A nanobody against the bacterial UPF0122 protein DW019_02030

The target, DW019_02030: MSKEKSLSELDEIVELSYLYDFYGALLKESNRVVFEDYVLSNLSLSEIAKERDITRQGVYDIVKRCRTRLKGYEEKLHLIEKFQITKDKLGEIESIAKENFDEQTAGQITTLAEEIYELI

The starting nanobody: EVQLVESGGGVVQPGGSLRLSCAASGFIILVFFMSWVRQAPGKGPEWVSSIPDYGKRKLYADSVKGRFTISRDNSKNTLYLQMNSLRPEDTALYYCARDGFYFRGGRFYRYFEHSSQGTLVTVSS

Backbone model:
């Protein structure tokens, strides 16, 4: 904690948080609660170890296992990738609608796009 | 055109508070991952806090956790950083950023899309 975090350290936090939002429920509960402390509550390995009455190495191993499982889910299922591509395509649809139709028609198309976004 | 304009910086004594604002135009902040980053004189950029595009979780660097709060007002398209219990080491140029990332082929890619000029926060002892 004595050094400033770099932007590269943000990459891991962002990645794990997003992976957790999509796949966290698939983790074994005993591992998931430890992982949540790490990612959601931003607790250190030592703080988690003390709170959960396990070793710091044990916490590290659980977090590492969860990271590997979450990455593996996205590697096989691609749910986040599909979600992001869908968001981009819906944005393109809204843009095209605004450029090519009157406000009433563009508004109807935009509303449908936003409804699709909420389903996915 | 994408624009981000910060305000709210200034000089404050240790223990004081400031609220930074980042007004966005040219895009809707609700649908983007938004971040606050700071840079102290002579140092590299340091991530401070982020608010995700979809999820409800707010993320904080350990150095500011419990003291800073990120938020946004979607009706005003504005991002905020409430800074409490300020310390001299919080002195920096603070700027907001539209933080881009995507997953492709099961891999995570992150890039810094747009950022603002920043607003200076000085915590003088």
């Amino acid at each position: 904690m004595s050094k400033e975090k770099s932007l590269s350290e943000l990459d891991e936090i962002v990645e794990l948080s997003y992976l957790y939002d999509f796949y966290g429920a698939l983790l074994k509960e005993s591992n998931r609660v430890v992982f949540e402390d790490y990612v959601l509550s931003n607790l250190s390995l030592s703080e988690i170890a003390k709170e959960r009455d396990i070793t710091r190495q044990g916490v590290y191993d659980i977090v590492k296992r969860c990271r590997t499982r979450l990455k593996g889910y996205e590697e096989k299922l691609h749910l986040i990738e599909k979600f992001q591509i869908t968001k981009d395509k819906l944005g393109e649809i809204e843009s095209i609608a605004k450029e090519n139709f009157d406000e009433q028609t563009a508004g109807q198309i935009t509303t449908l796009a936003e409804e699709i976004y909420e389903l996915i | 055109e994408v624009q981000l304009v910060e305000s709210g910086g200034g000089v404050v004594q240790p223990g004081g508070s400031l609220r930074l604002s980042c007004a966005a135009s040219g895009f809707i902040i609700l649908v983007f991952f938004m971040s606050w980053v700071r840079q102290a004189p002579g140092k590299g950029p340091e991530w401070v806090s982020s608010i995700p595009d979809y999820g409800k979780r707010k993320l904080y660097a350990d150095s500011v956790k419990g003291r800073f709060t990120i938020s946004r007002d979607n009706s005003k398209n504005t991002l905020y950083l409430q800074m409490n219990s300020l310390r001299p080491e919080d002195t920096a140029l603070y700027y907001c950023a539209r933080d881009g990332f995507y997953f492709r082929g099961g891999r995570f890619y992150r890039y810094f899309e747009h950022s603002s000029q920043g607003t200076l926060v000085t915590v003088s002892s």

The site is a largely helical surface where target Leu10, Ile13, Val14, Tyr18, Leu19 and Ile80 lie among acidic residues. The nanobody meets it with framework residues, Phe33 of CDR1, Arg57 of CDR2, and a long CDR3 carrying Phe101, Phe103, Phe108 and Arg110. Numbering is sequential along each chain and follows no antibody scheme. All structures here are models, and every effect on binding is predicted from them rather than measured.

Trial 1 makes Phe103→Gly and Gly105→Ser in CDR3, and is expected to reduce affinity. Phe103 lies against target Glu15, Tyr18, Leu19, Glu74 and Ile80, while the Gly105 backbone hydrogen-bonds to target Glu81. The variant cannot be placed reliably. Losing the ring probably leaves that patch uncovered, though the serine may also matter.

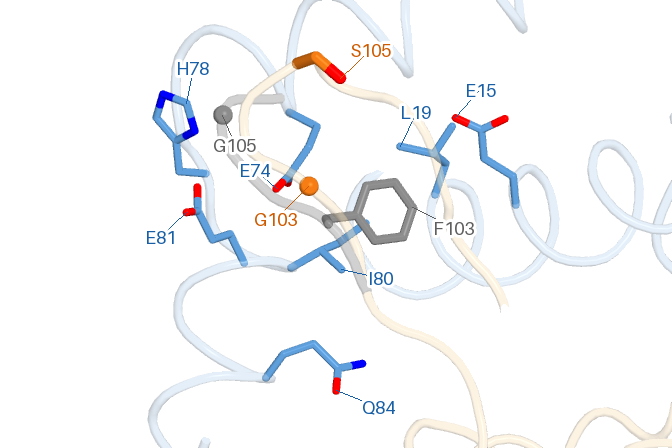
Phe103→Gly and Gly105→Ser near target Leu19, Ile80 and Glu81, with old side chains gray, new ones orange and target residues blue. Throughout, dashed lines are the polar contacts of just the one model drawn; the text goes by what most predictions agree on, which may be fewer bonds.

Trial 2 combines Arg57→Asn, Phe101→Leu and Gly106→Lys, and is disfavored by the calculation. In the starting design, Arg57 forms a salt bridge with target Asp21, and Phe101 covers target Val14 and Tyr18. Asparagine lacks the charge and leucine offers less surface, but without a dependable pose the cause stays open.

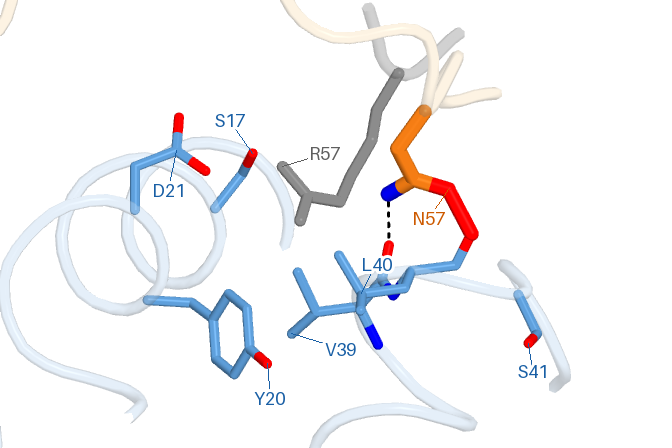
Arg57→Asn beside target Ser17, Asp21 and Leu40.

Trial 3, Tyr102→Phe with Gly106→Tyr, is expected to give a weaker binder. Tyr102 only grazes target Gln84, and Gly106 brushes target Glu74, Glu75, His78 and Glu81. Such light contacts explain little, and the new pose is uncertain.

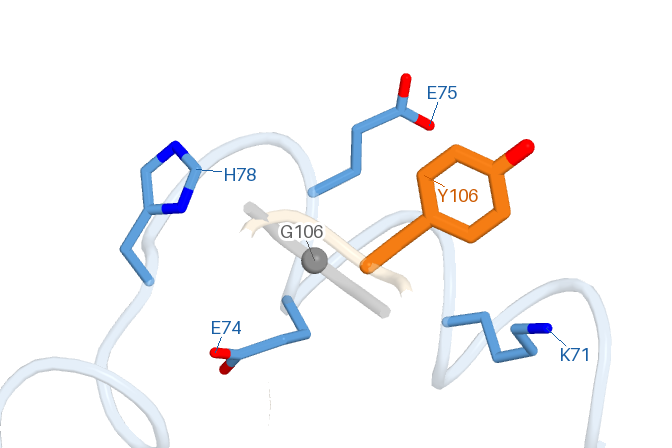
Gly106→Tyr near target Lys71, Glu74, Glu75 and His78.

Trial 4 brings Arg57→Leu, Phe108→Leu and Arg110→His, and leaves predicted affinity about unchanged. The arginines originally pair with target Asp21 and Asp11, respectively, and Phe108 rests on target Asp11, Val14 and Glu15. The salt bridges may be dispensable, although the variant has no trustworthy pose to show why. It is not carried forward.

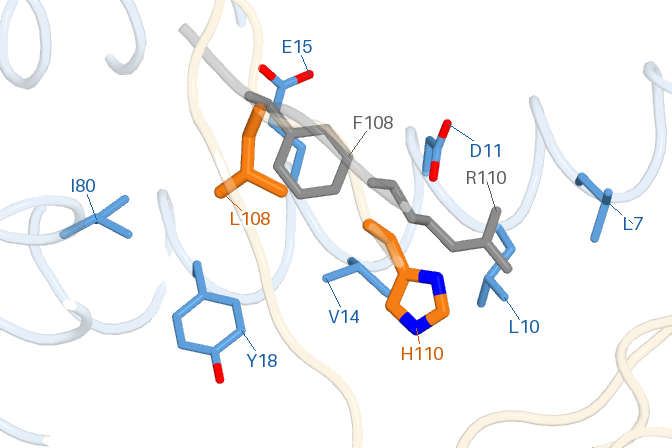
Arg110→His and Phe108→Leu near target Leu10, Asp11, Val14 and Glu15.

In trial 6's predecessor position, trial 5 makes Phe103→Tyr and Gly105→Asn, which are predicted to diminish binding. Tyrosine keeps the ring but would bring a hydroxyl toward the patch around target Leu19 and Ile80, while asparagine could restrict the backbone that meets target Glu81. Either might hurt, and no clear binding mode emerges to separate them.

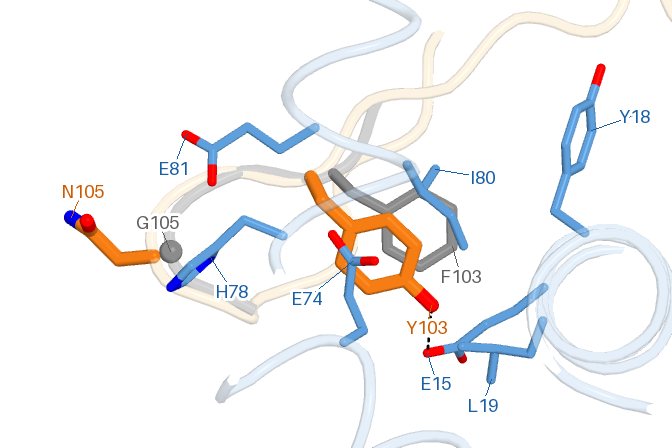
Phe103→Tyr and Gly105→Asn among target Tyr18, Leu19, Ile80 and Glu81.

Trial 6 makes Phe33→Met, Gly55→Asn and Gly106→Asn, and the calculation is roughly indifferent. Met33 still touches target Val14, Asn55 finds no steady partner, and Asn106 leans on target Lys71 and Glu75. As the pose shifts, binder Asp53 gains a hydrogen bond to target Tyr18 and Gly105 loses its bond to target Glu81. Gains and losses may cancel, and the starting design remains the current lead.

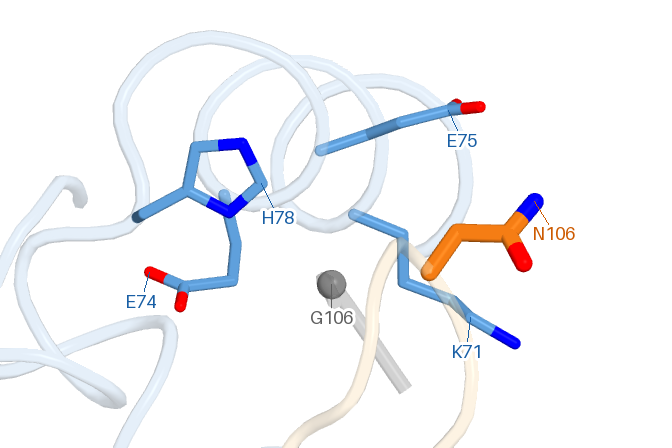
Gly106→Asn beside target Lys71 and Glu75.

Trial 7 pairs Pro52→Lys with Arg110→His and is expected to enhance affinity. Where proline makes no lasting contact, Lys52 in CDR2 lies along target Tyr18 and forms a salt bridge with target Asp21, a good use of a long chain with a positive tip. His110 trades the salt bridge to target Asp11 for a hydrogen bond and adds contact with target Val14. The pose shifts too, bringing binder Phe33 and Asp53 onto target Tyr18. The credit cannot be divided, and both replacements enter the current lead.

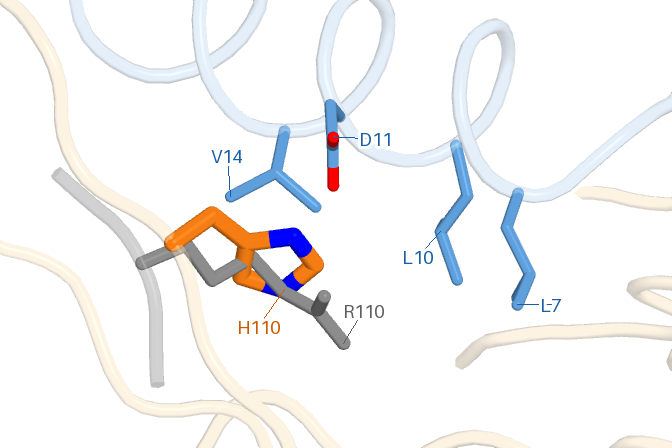
Arg110→His against target Leu7, Leu10, Asp11 and Val14.

With Phe101→Gln, Tyr102→Leu and Phe108→Ile, trial 8 is expected to give a far weaker binder. In the current lead, Phe101 touches target Tyr18 and Gln84, and Phe108 covers the helix around target Val14. Stripping these rings plausibly removes much of the loop's packing surface, though the variant cannot be positioned with confidence.

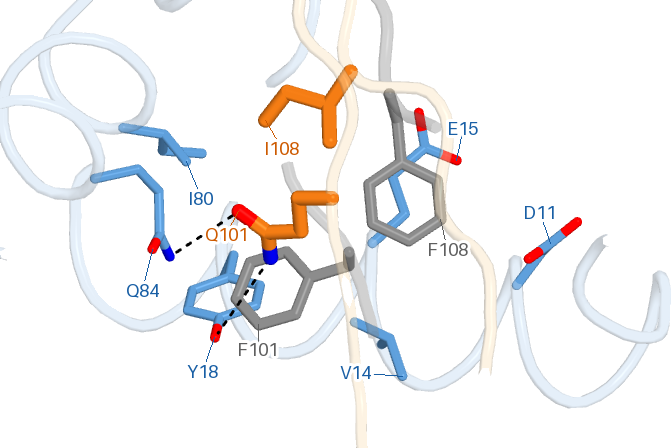
Phe101→Gln and Phe108→Ile near target Val14, Tyr18 and Gln84.

Trial 9, Val31→Asp with Gly100→Tyr, is favored by the calculation. Neither original residue holds the target; afterward Asp31 just reaches target Lys87, and Tyr100 still has no steady contact. Elsewhere binder Arg104 gains a salt bridge to target Glu81, while binder Lys65 loses one to target Glu47 and Phe101 leaves target Gln84. The benefit may be indirect, perhaps through loop shape. Both replacements are kept.

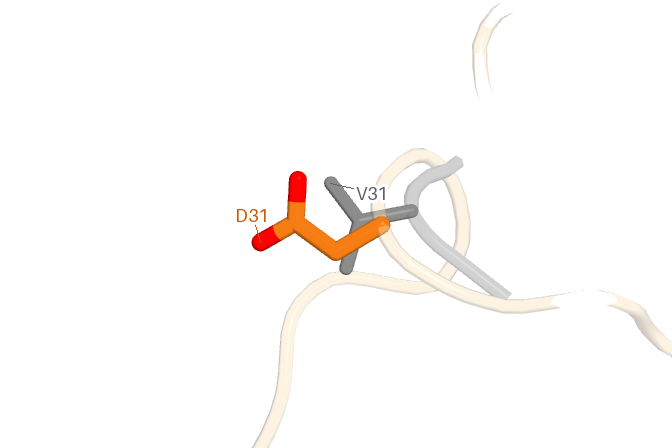
Val31→Asp, with no target residue near enough to draw.

Trial 10 introduces Arg57→His, Phe103→Leu and Gly105→Arg, and is predicted to diminish binding sharply. Arg57 in the current lead engages target Ser17, Asp21 and Leu40, Phe103 covers its broad patch, and Gly105 bonds to target Glu81. No reliable pose results. A smaller side chain at 103 and a bulky one at 105 could together spoil the fit of CDR3.

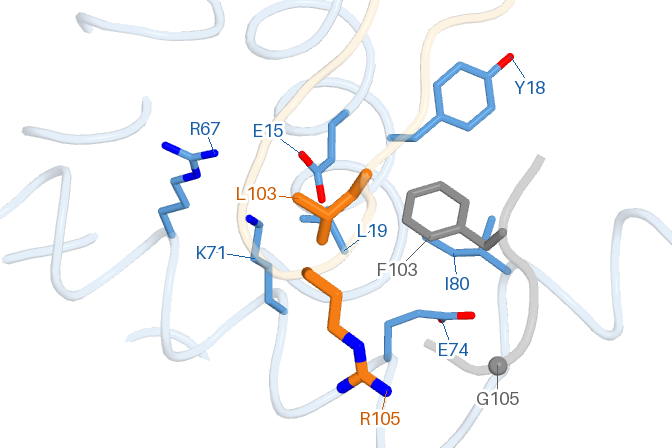
Phe103→Leu and Gly105→Arg laid onto the earlier pose, near target Tyr18, Leu19, Glu74 and Ile80.

Trial 11 makes Ile28→Asn, Arg57→Leu and Tyr111→Glu, and is predicted to boost binding. Leu57 gives up the polar bonds to target Ser17 and Asp21 and only skims target Leu40. Position 28 stays out of contact, and Glu111 loses tyrosine's faint touch on target Lys3 through Ser6. Binder Arg104 exchanges its salt bridge for packing on target Ile85. These contacts do not explain the gain, but all three replacements join the current lead.

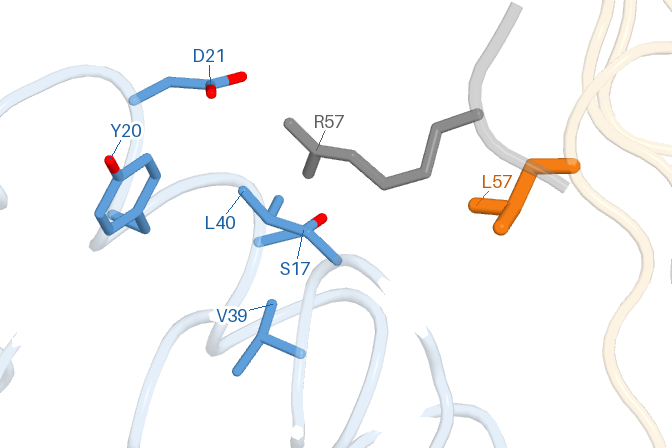
Arg57→Leu near target Ser17, Asp21 and Leu40.

Trial 12 is Phe101→Tyr alone, and is expected to reduce affinity. The ring leaves target Leu10 and Val14 for target Tyr18 and Gln84, hydrogen-bonding to the latter, while binder Arg104 comes off target Glu81 and Ile85. The new bond apparently does not repay the lost packing.

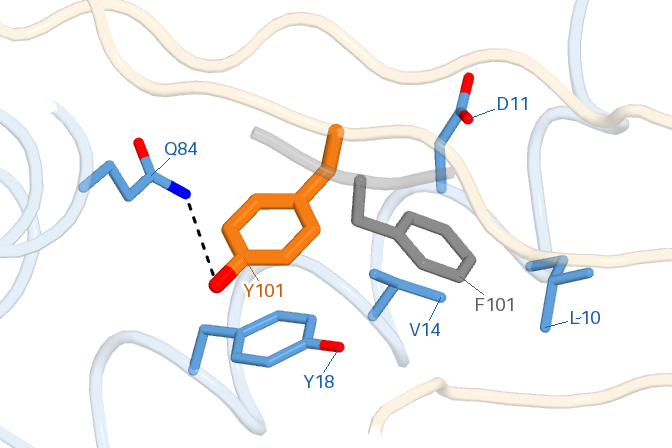
Phe101→Tyr among target Leu10, Val14, Tyr18 and Gln84.

Gly105→Lys, in trial 13, is disfavored by the calculation. The backbone bond to target Glu81 survives, but lysine adds no salt bridge despite its acidic neighbor. Binder Phe101 moves from target Leu10 toward Tyr18, and Arg104 loses target Glu81, although CDR2 gains hydrogen bonds. Glycine may permit a loop shape that seats its neighbors better.

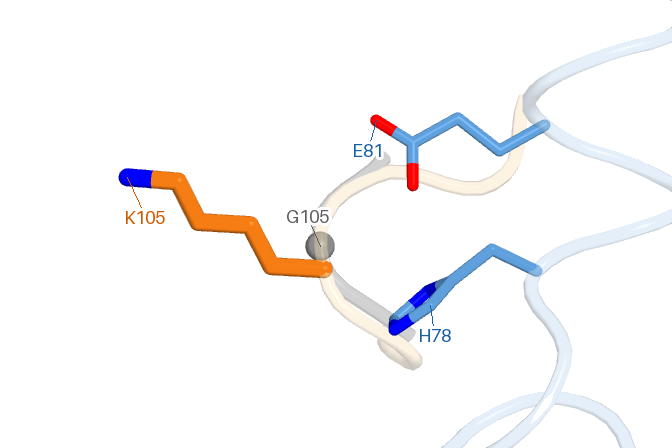
Gly105→Lys beside target His78 and Glu81.

Trial 14 couples Gly105→His with Phe108→Arg and is expected to reduce affinity greatly. Phe108 touches target Asp11 and Glu15, which might seem to invite arginine, but it also covers target Val14, where a nonpolar face probably serves better. The variant's placement is uncertain, and losing the glycine may contribute.

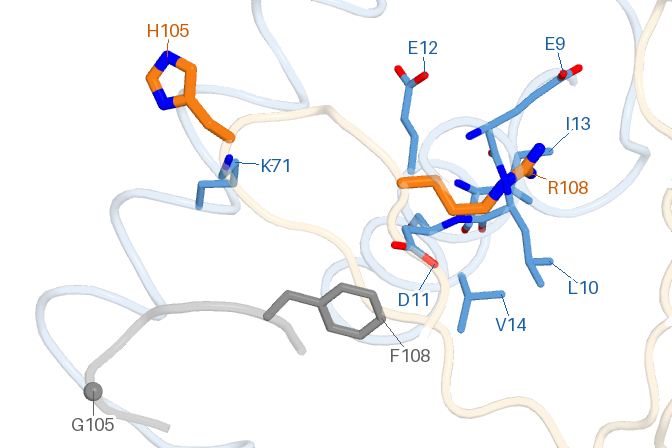
Phe108→Arg and Gly105→His laid onto the earlier pose, near target Asp11, Val14 and Lys71.

Trial 15, Leu57→Val, is expected to give a stronger binder. The shorter side chain loses even the slight contact with target Leu40. Farther away, binder Val2 meets target Met1, and binder Glu113 forms a salt bridge with target Lys3. Valine may let the nanobody settle toward the target's N-terminus, and this variant becomes the current lead.

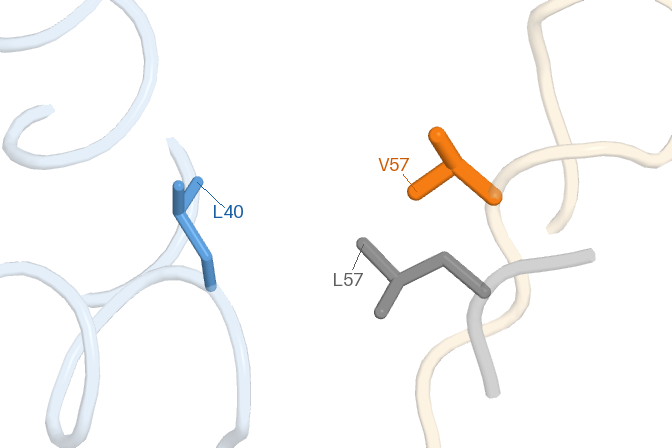
Leu57→Val near target Leu40.

Trial 16 makes Arg104→Lys and Glu113→Asp, and is strongly disfavored by the calculation. Arg104 lies on target Glu81 and Ile85, and Glu113 pairs with target Lys3, whereas neither new residue keeps a steady contact. Framework contacts with target Met1 and Leu7 are lost as well. Since the charges are preserved, reach and shape probably matter at one or both positions.

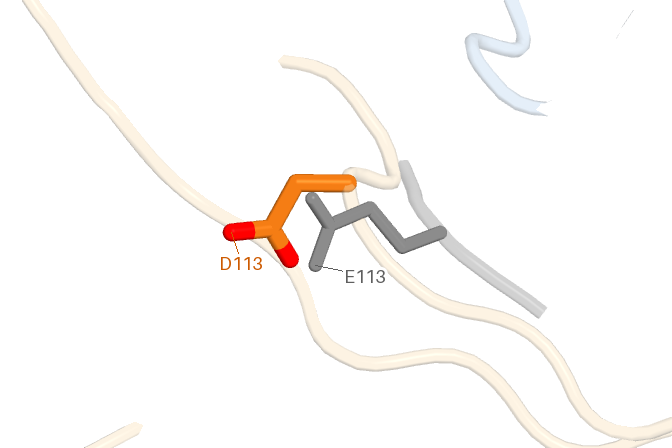
Glu113→Asp with the old binder laid onto the new pose and no target residue near enough to draw.

The best design is that of trial 15, carrying Ile28→Asn, Val31→Asp, Pro52→Lys, Arg57→Val, Gly100→Tyr, Arg110→His and Tyr111→Glu. It is expected to be a far stronger binder than the start, with moderate confidence in the modelled interface.

Its sequence: EVQLVESGGGVVQPGGSLRLSCAASGFNILDFFMSWVRQAPGKGPEWVSSIKDYGKVKLYADSVKGRFTISRDNSKNTLYLQMNSLRPEDTALYYCARDYFYFRGGRFYHEFEHSSQGTLVTVSS

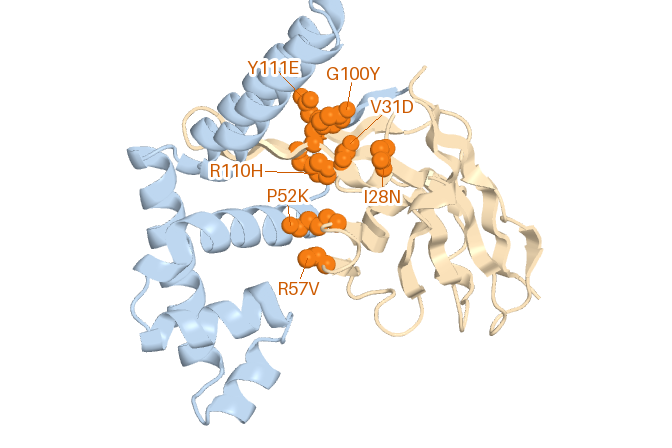
The final complex, with the target pale blue, the binder pale orange and side chains that differ from the start as orange spheres.

The predictions favor a binder that covers this target's nonpolar helical surface with phenylalanines: Phe101 on target Leu10 and Val14, Phe103 on target Tyr18, Leu19 and Ile80, and Phe108 around target Val14. Only Phe101 is tested alone, and leucine at 108 appears in a neutral combination. They also favor glycine at 105, with its backbone on target Glu81, and the long Arg104 against target Glu81 and Ile85.

Toward the target's N-terminus, the favored design sets Val37, Pro45 and Trp47 around target Leu7. Binder His110, Phe112 and His114 pair backbone to backbone with target Ser6, Glu4 and Ser2, while His110 hydrogen-bonds to target Asp11 and Glu113 reaches target Lys3. Position 57 does best with a compact valine and needs no salt bridge. The calculations argue against stripping the CDR3 rings, adding a hydroxyl at 101, replacing Gly105, or shortening Arg104 and Glu113 together, and an acidic neighbor on the target is not sufficient reason to add positive charge.